Refining a minibinder against a bacterial oxidoreductase

The target is a bacterial oxidoreductase, or possibly one domain of it. Its binding site combines helical surface with neighboring loops and presents aromatic, aliphatic and charged side chains. All structures here are models, and every effect on binding is a prediction drawn from them, not a measurement.

Target sequence: MRYFTNGAFADDPWVGREVLTLAEFDEREAAGTLPQPLGLRLDPGVDVQSIAARLEQVKLIAIAFPKFTDGRGYSMGWLLRRRLGYRGEMRAVGDVLFDEMQFMVRCGFDAFEISDPSTLKLLSDGRRAAAFDHFYQPGLEPEVPAGTRPWARRAATRPSGNPV

Starting binder, a helical protein of 88 residues: SRYEELYDRLQALLERPGSTVEEFEEVLDELEEAFEEDEKMEEELVEEGARAARQLKEVIEAIARGEDPSELRLTALRVLHFADLFAQ

Co-folded model of the target and the binder:
Amino acid sequence: MRYFTNGAFADDPWVGREVLTLAEFDEREAAGTLPQPLGLRLDPGVDVQSIAARLEQVKLIAIAFPKFTDGRGYSMGWLLRRRLGYRGEMRAVGDVLFDEMQFMVRCGFDAFEISDPSTLKLLSDGRRAAAFDHFYQPGLEPEVPAGTRPWARRAATRPSGNPV
Amino acid sequence: SRYEELYDRLQALLERPGSTVEEFEEVLDELEEAFEEDEKMEEELVEEGARAARQLKEVIEAIARGEDPSELRLTALRVLHFADLFAQ
């Protein structure tokens, strides 16, 4: 596994630090023994509203992606960023694949734990997935240059002209 | 909820061997309709959800014609994301 953030592989600043499950967080909060810095690990399906009041103190949220058919982690990330205003690191862990990373960035993820060998090779070679979102012309827009943005998305917002 | 039910149906079809184009289209037509009729979410998200459902239908149909299935994974994840988001 390699840690990837800000468009590059990096040393993980959380090595040797505690990252709590939600149950451990509740227990440690009640006991007054929360670690600093505070990190949370969430499985998909957690109701993120249930932790909204506690987010200001959290410096890391790691969300698990256990299989490609589980779309709930994307929703959790989106809600944490867009509705709850979470400003710390948001990390995708588990089944993180190259083609998914740009969509994860769009949902608010800014760090990744990558174990898949094909994904590691593509990122090491400087490749980044093309934006797939609202951009209309996948065959007419240049591929986003590797390493310039973790997101593979152009700043231009030209409306879609491709048949949909 | 309606979105939770549709999410579960789509997820099951993606995981089950032998799911048919007709089965996918039935759930995706319902998802597209549900997204388009939604009055709670922002208009941009409504449009994105409906577009995602249409795109997945196109990918499923293309695969049925023997075309490359490489877009299935990401396109399906987008629909699952929107269904789950709208279920919140």

The binder's fourth helix lies across the target's Phe68, Tyr74, Ser75, Trp78 and Phe103, while its first helix meets the stretch from Lys67 to Gly71. Each variant carries one mutation and is compared with the parent sequence, the best design up to that point.

With E48L, the modeled complex seems much more loosely bound. Glu48, in the binder's third helix, only grazes the target's Arg106, and leucine finds no lasting contact. The binder shifts, moving its Arg78 away from Arg106. Removing an acid near these positive charges may be unfavorable, but the contacts do not explain so large a loss.

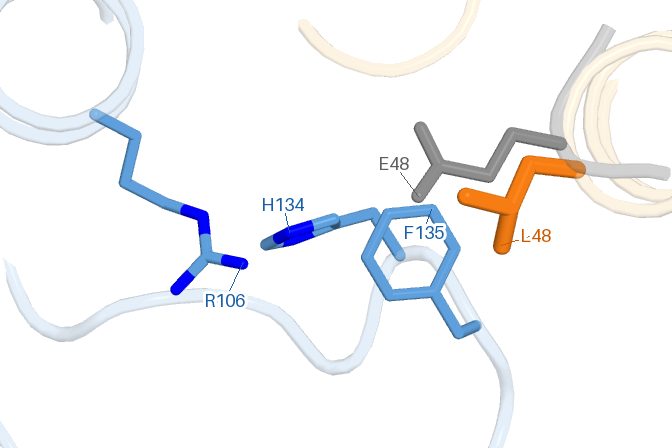
E48L beside the target's Arg106, His134 and Phe135, with the old side chain gray, the new one orange and target residues blue. Each close-up shows one of several predicted models, with close polar atoms joined by dashes; a bond that most other predictions lack is treated as absent in the text.

Y7H is likely a setback. Tyr7, in the first helix, hydrogen-bonds to the backbone of the target's Gly71. The shorter histidine merely brushes Gly71 and Arg72, suggesting that it cannot reach far enough to make that bond. The binder's Arg73 also slips off the target's Leu97.

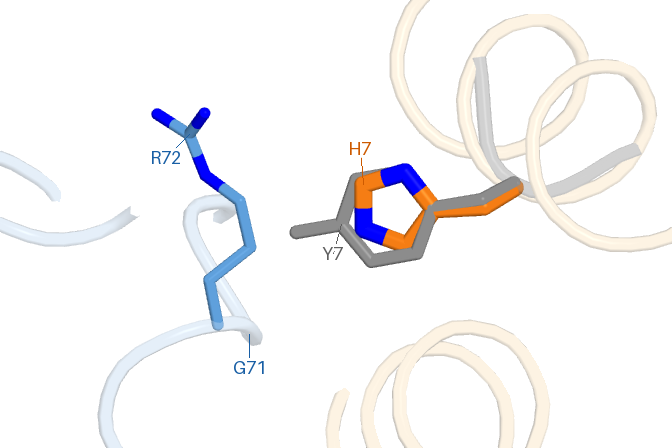
Y7H with the target's Gly71 and Arg72, the old binder overlaid on the new pose.

Versus the parent sequence, the L74E variant is probably a far weaker binder. Leu74, in the fourth helix, packs against the target's Phe103. Glutamate gives this up for a salt bridge to the target's Arg106, and the binder repositions. The new charge pair apparently cannot repay the lost hydrophobic contact.

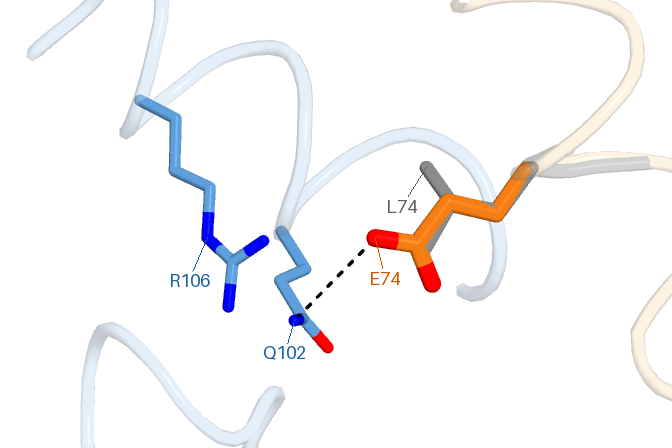
L74E with the target's Gln102 and Arg106.

Swapping in Y7Q is predicted to leave a much weaker binder. Glutamine can form hydrogen bonds, but it lacks the rigid ring that holds tyrosine's hydroxyl out toward the target's Gly71. No reliable binding arrangement emerges, so this explanation remains tentative.

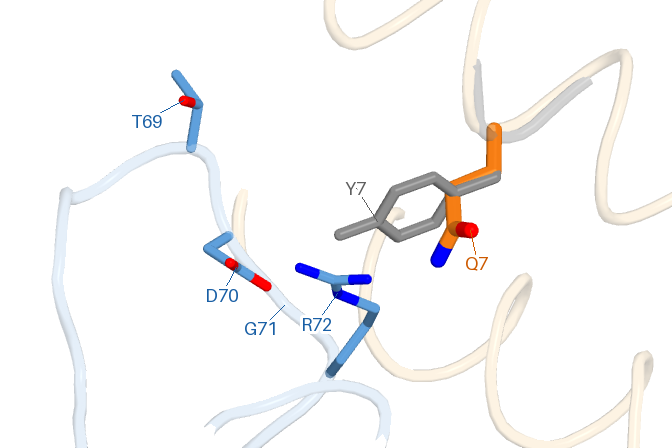
Y7Q placed on the parent's pose, near the target's Thr69, Asp70, Gly71 and Arg72.

With E71K, the modeled complex seems more tightly bound. Neither glutamate nor lysine at this fourth-helix position touches the target consistently, although the binder settles differently. Reversing the charge might suit the target's acidic patch around Asp95, Asp99 and Glu100, but no direct contact accounts for the gain. E71K joins the parent sequence.

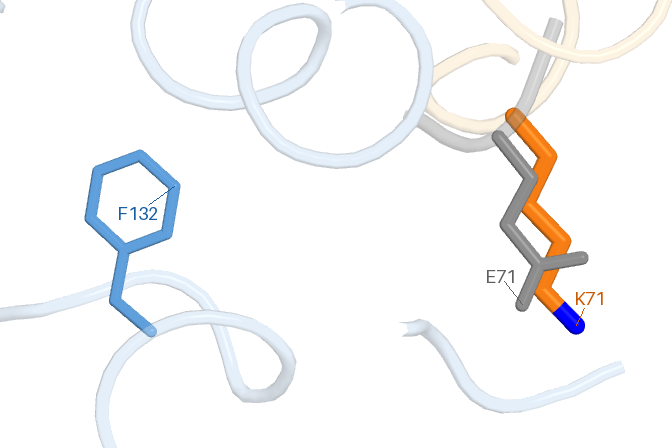
E71K with the target's Phe132.

L77P is likely a major setback. The binder's Leu77 rests against the target's Tyr74 and Glu100, and with proline there is no trustworthy model of the complex. Proline lacks the backbone hydrogen that a helix uses for bonding, so it probably distorts the fourth helix.

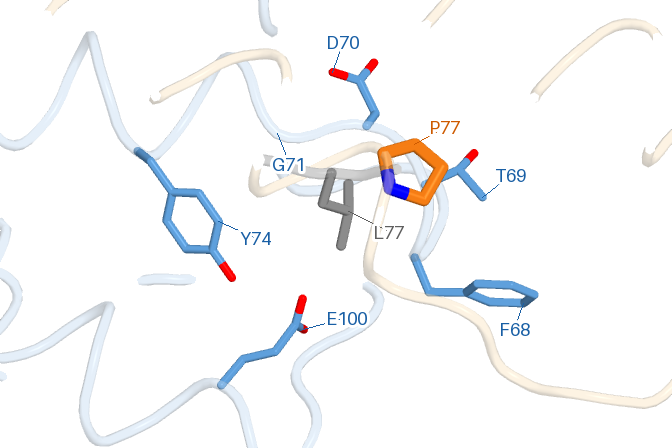
L77P among the target's Phe68, Thr69, Gly71, Tyr74 and Glu100.

Versus the parent sequence, the R73M variant is probably much the weaker binder. Arg73 does two jobs for the binder, lying against the target's Phe68, Leu97 and Glu100 while forming salt bridges with Asp95 and Glu100. Uncharged methionine retains only the Phe68 contact. Extra packing elsewhere in the shifted complex does not appear to compensate.

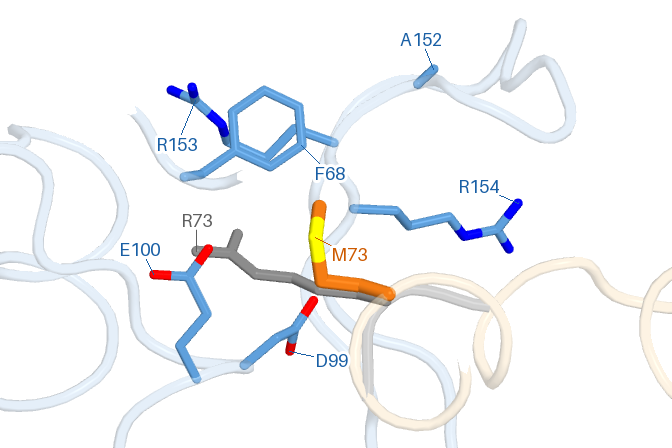
R73M with target residues including Phe68, Asp99 and Glu100.

Swapping in D84E is expected to weaken binding sharply. Asp84, late in the fourth helix, sits against the target's Arg72 and Ser75 and hydrogen-bonds to the serine. Glutamate keeps the charge and the packing but loses the bond as the binder moves. One extra carbon probably puts the carboxylate out of position.

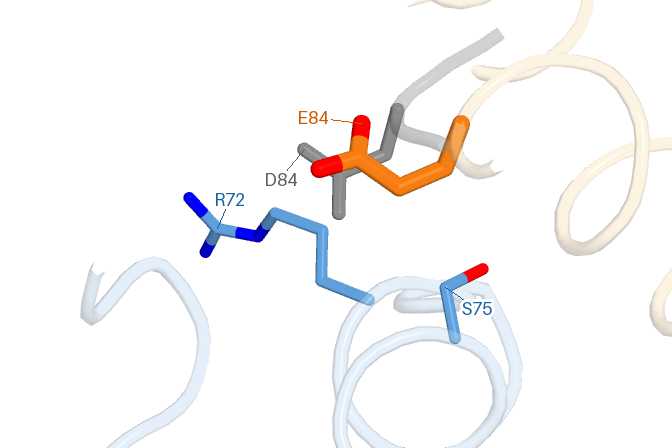
D84E with the target's Arg72 and Ser75.

With L85Y, the modeled complex seems far more loosely bound. The binder's Leu85 nestles against the target's Trp78 and Leu79. Tyrosine keeps both, reaches Arg83 and makes a backbone hydrogen bond to Ser75, so the local contacts do not explain the loss. The binder does shift, perhaps to accommodate the bulkier ring.

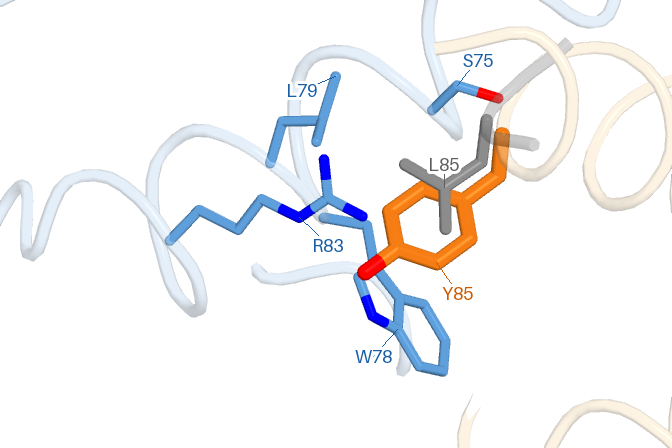
L85Y with the target's Ser75, Trp78, Leu79 and Arg83.

R51E is likely a wash. Neither side chain at this third-helix position has a persistent partner on the target, which may be why the charge reversal matters so little. The parent sequence keeps Arg51.

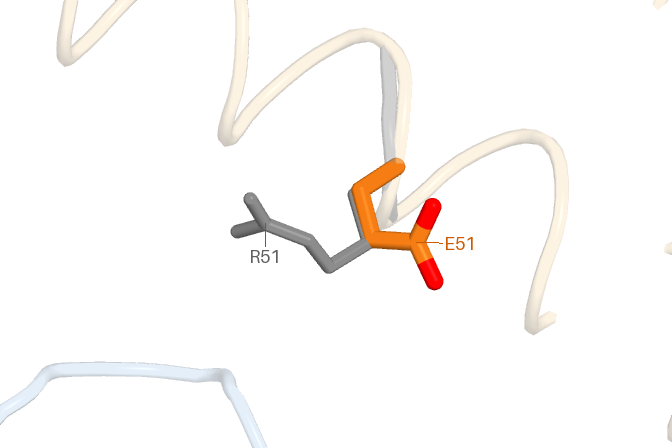
R51E, with no target residue close enough to be drawn.

Versus the parent sequence, the R73Y variant is probably a considerably weaker binder. Like methionine, tyrosine touches the target's Phe68 but gives up Leu97 and the salt bridges to Asp95 and Glu100. Together, these variants suggest that the position needs arginine's positive tip as well as its long stem.

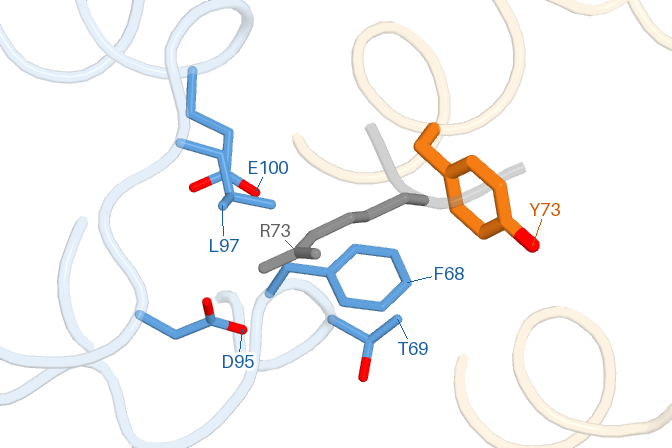
R73Y with the target's Phe68, Thr69, Asp95, Leu97 and Glu100.

Swapping in L77W is predicted to leave a far weaker binder. Tryptophan keeps leucine's contacts with the target's Tyr74 and Glu100, adds Phe65, Lys67, Phe68 and Met104, and hydrogen-bonds to the backbone of Lys67 and Phe68. These contacts come with a changed pose, so the large ring may be wedging the helix out of a better position. More contacts need not mean a better fit.

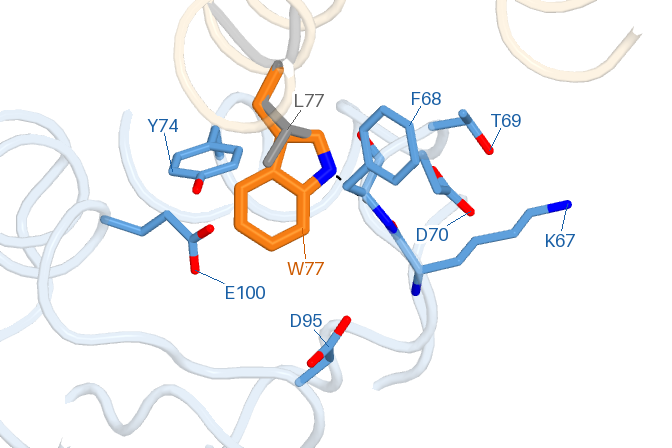
L77W with target residues including Lys67, Phe68, Tyr74 and Glu100.

With R78P, the predicted complex seems much more loosely bound. The binder's Arg78 leans on the target's Phe103, whereas the proline variant has no dependable docked position. As at position 77, a disrupted helix is the likely cause, so this says little about the value of arginine itself.

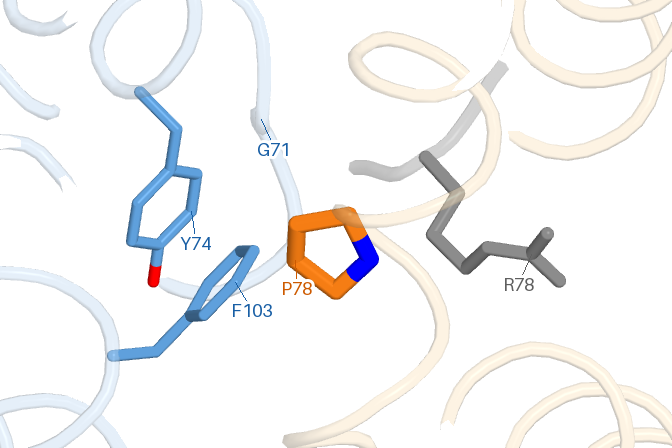
R78P with the target's Gly71, Tyr74 and Phe103.

L74T is likely a serious setback. Threonine loses leucine's packing on the target's Phe103 and only skims Asp99 and Glu100 in the shifted complex. Both polar replacements at binder position 74 abandon the same ring, pointing to a need for a hydrophobic side chain with enough reach.

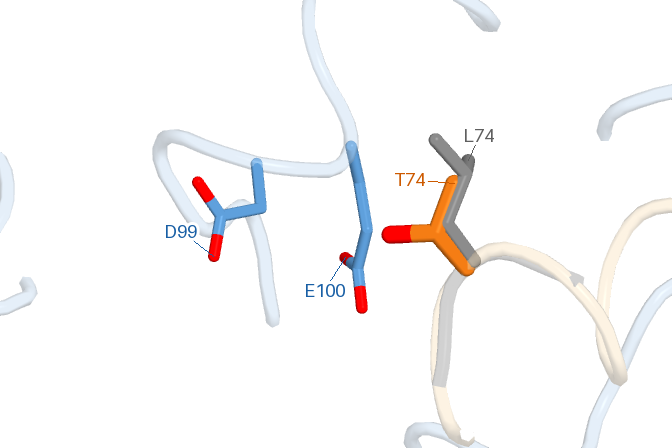
L74T with the target's Asp99 and Glu100.

Versus the parent sequence, the L85T variant is probably a much poorer binder. Threonine still meets the target's Trp78 but no longer Leu79, and the binder moves, picking up contacts with the target's Pro150 and Trp151. With both a larger and a smaller residue faring badly, leucine seems well matched to this spot.

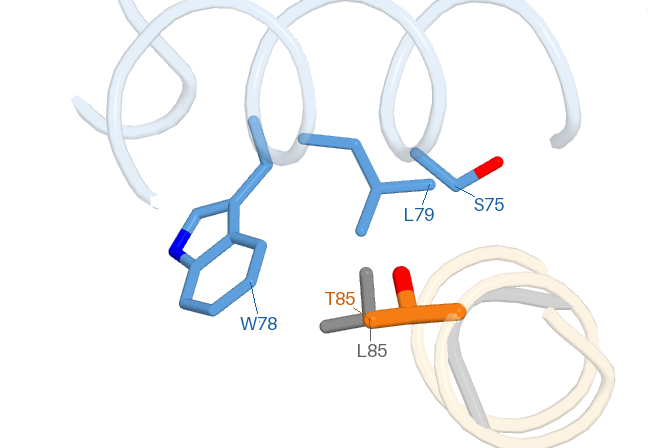
L85T with the target's Ser75, Trp78 and Leu79.

Swapping in H81F is expected to give a stronger binder. His81, in the fourth helix, packs among the target's Tyr74, Ser75, Trp78 and Phe103 and hydrogen-bonds to Ser75. Phenylalanine gives up the hydrogen bonding, keeps the packing and extends it to Cys107, while the binder's Arg73 gains a salt bridge to the target's Asp99. This largely aromatic pocket seems to prefer a nonpolar ring. H81F joins E71K in the parent sequence.

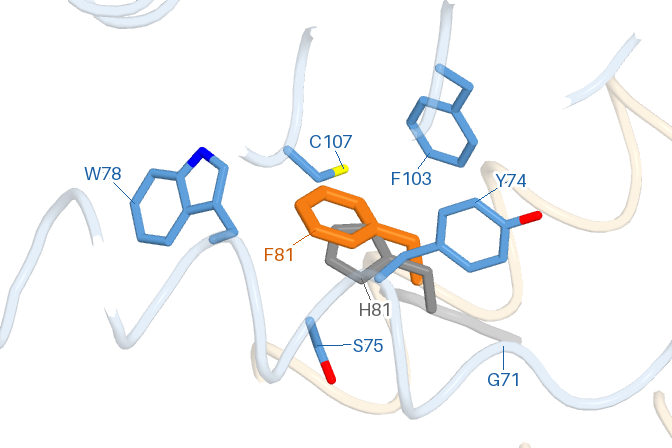
H81F with the target's Tyr74, Ser75, Trp78, Phe103 and Cys107.

With Y7D, the modeled complex seems far more loosely bound. In this parent, the binder's Tyr7 bonds to the target's Gly71 and rests on Arg72, and the short aspartate holds neither. The binder's Gln11 also loses its hydrogen bond to the target's Thr69, and Leu74 leaves Phe103. Tyrosine thus appears to help seat the whole interface.

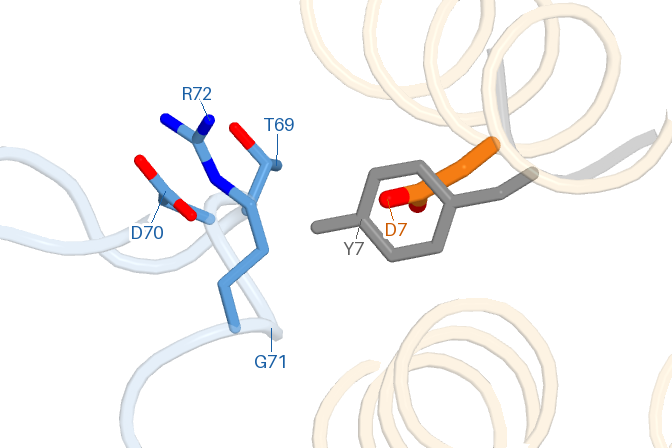
Y7D with the target's Thr69, Asp70, Gly71 and Arg72.

L77A is likely an improvement. Alanine keeps leucine's contact with the target's Tyr74 and drops the one with Glu100. As the binder resettles, its Gln11 and Leu14 pack onto the target's Thr69, and its Arg73 trades the salt bridge with Asp99 for one with Asp95. A small, helix-friendly residue probably allows a closer fit than leucine or tryptophan, without proline's distortion. L77A is carried forward.

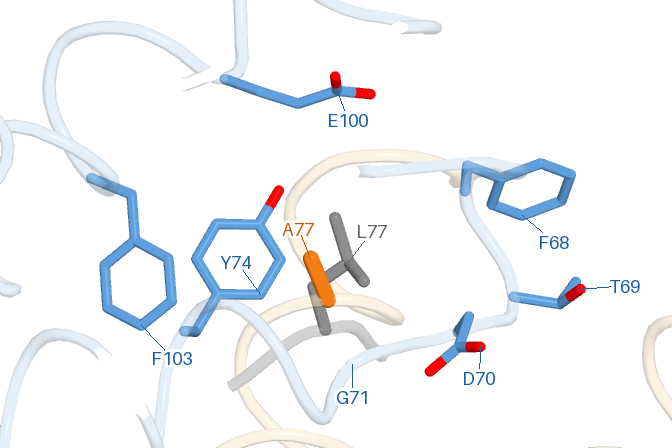
L77A with target residues including Phe68, Thr69, Tyr74, Glu100 and Phe103.

The best design overall is E71K+L77A+H81F. It is predicted to bind far better than the starting sequence, and its interface is modeled with confidence.

Final sequence: SRYEELYDRLQALLERPGSTVEEFEEVLDELEEAFEEDEKMEEELVEEGARAARQLKEVIEAIARGEDPSKLRLTAARVLFFADLFAQ

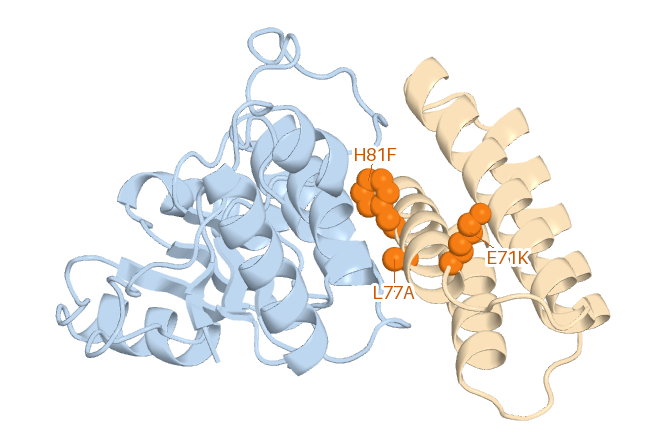
The final complex, with the target pale blue, the binder pale orange and the mutated side chains as orange spheres.

The predictions favor an unbroken fourth helix with side chains sized closely to the target. On the binder, that means a nonpolar ring at position 81 for the pocket around Tyr74, Trp78 and Phe103, leucine at 74 for Phe103, leucine at 85 for Trp78 and Leu79, and a small alanine at 77. The favored polar anchors are the binder's Arg73 for the target's Asp95 and Glu100, Asp84 for Ser75, and Tyr7 for the Gly71 backbone. The binder's Gln11 and Glu15 also hold the target's Thr69, though neither is varied here. Outside the direct contacts, the models prefer lysine to glutamate at 71 and glutamate to leucine at 48.

They disfavor proline within the fourth helix, extra bulk at 77 or 85, polar replacements for the leucines at 74 and 85, an uncharged residue at 73, a longer acid at 84 and shorter side chains at 7.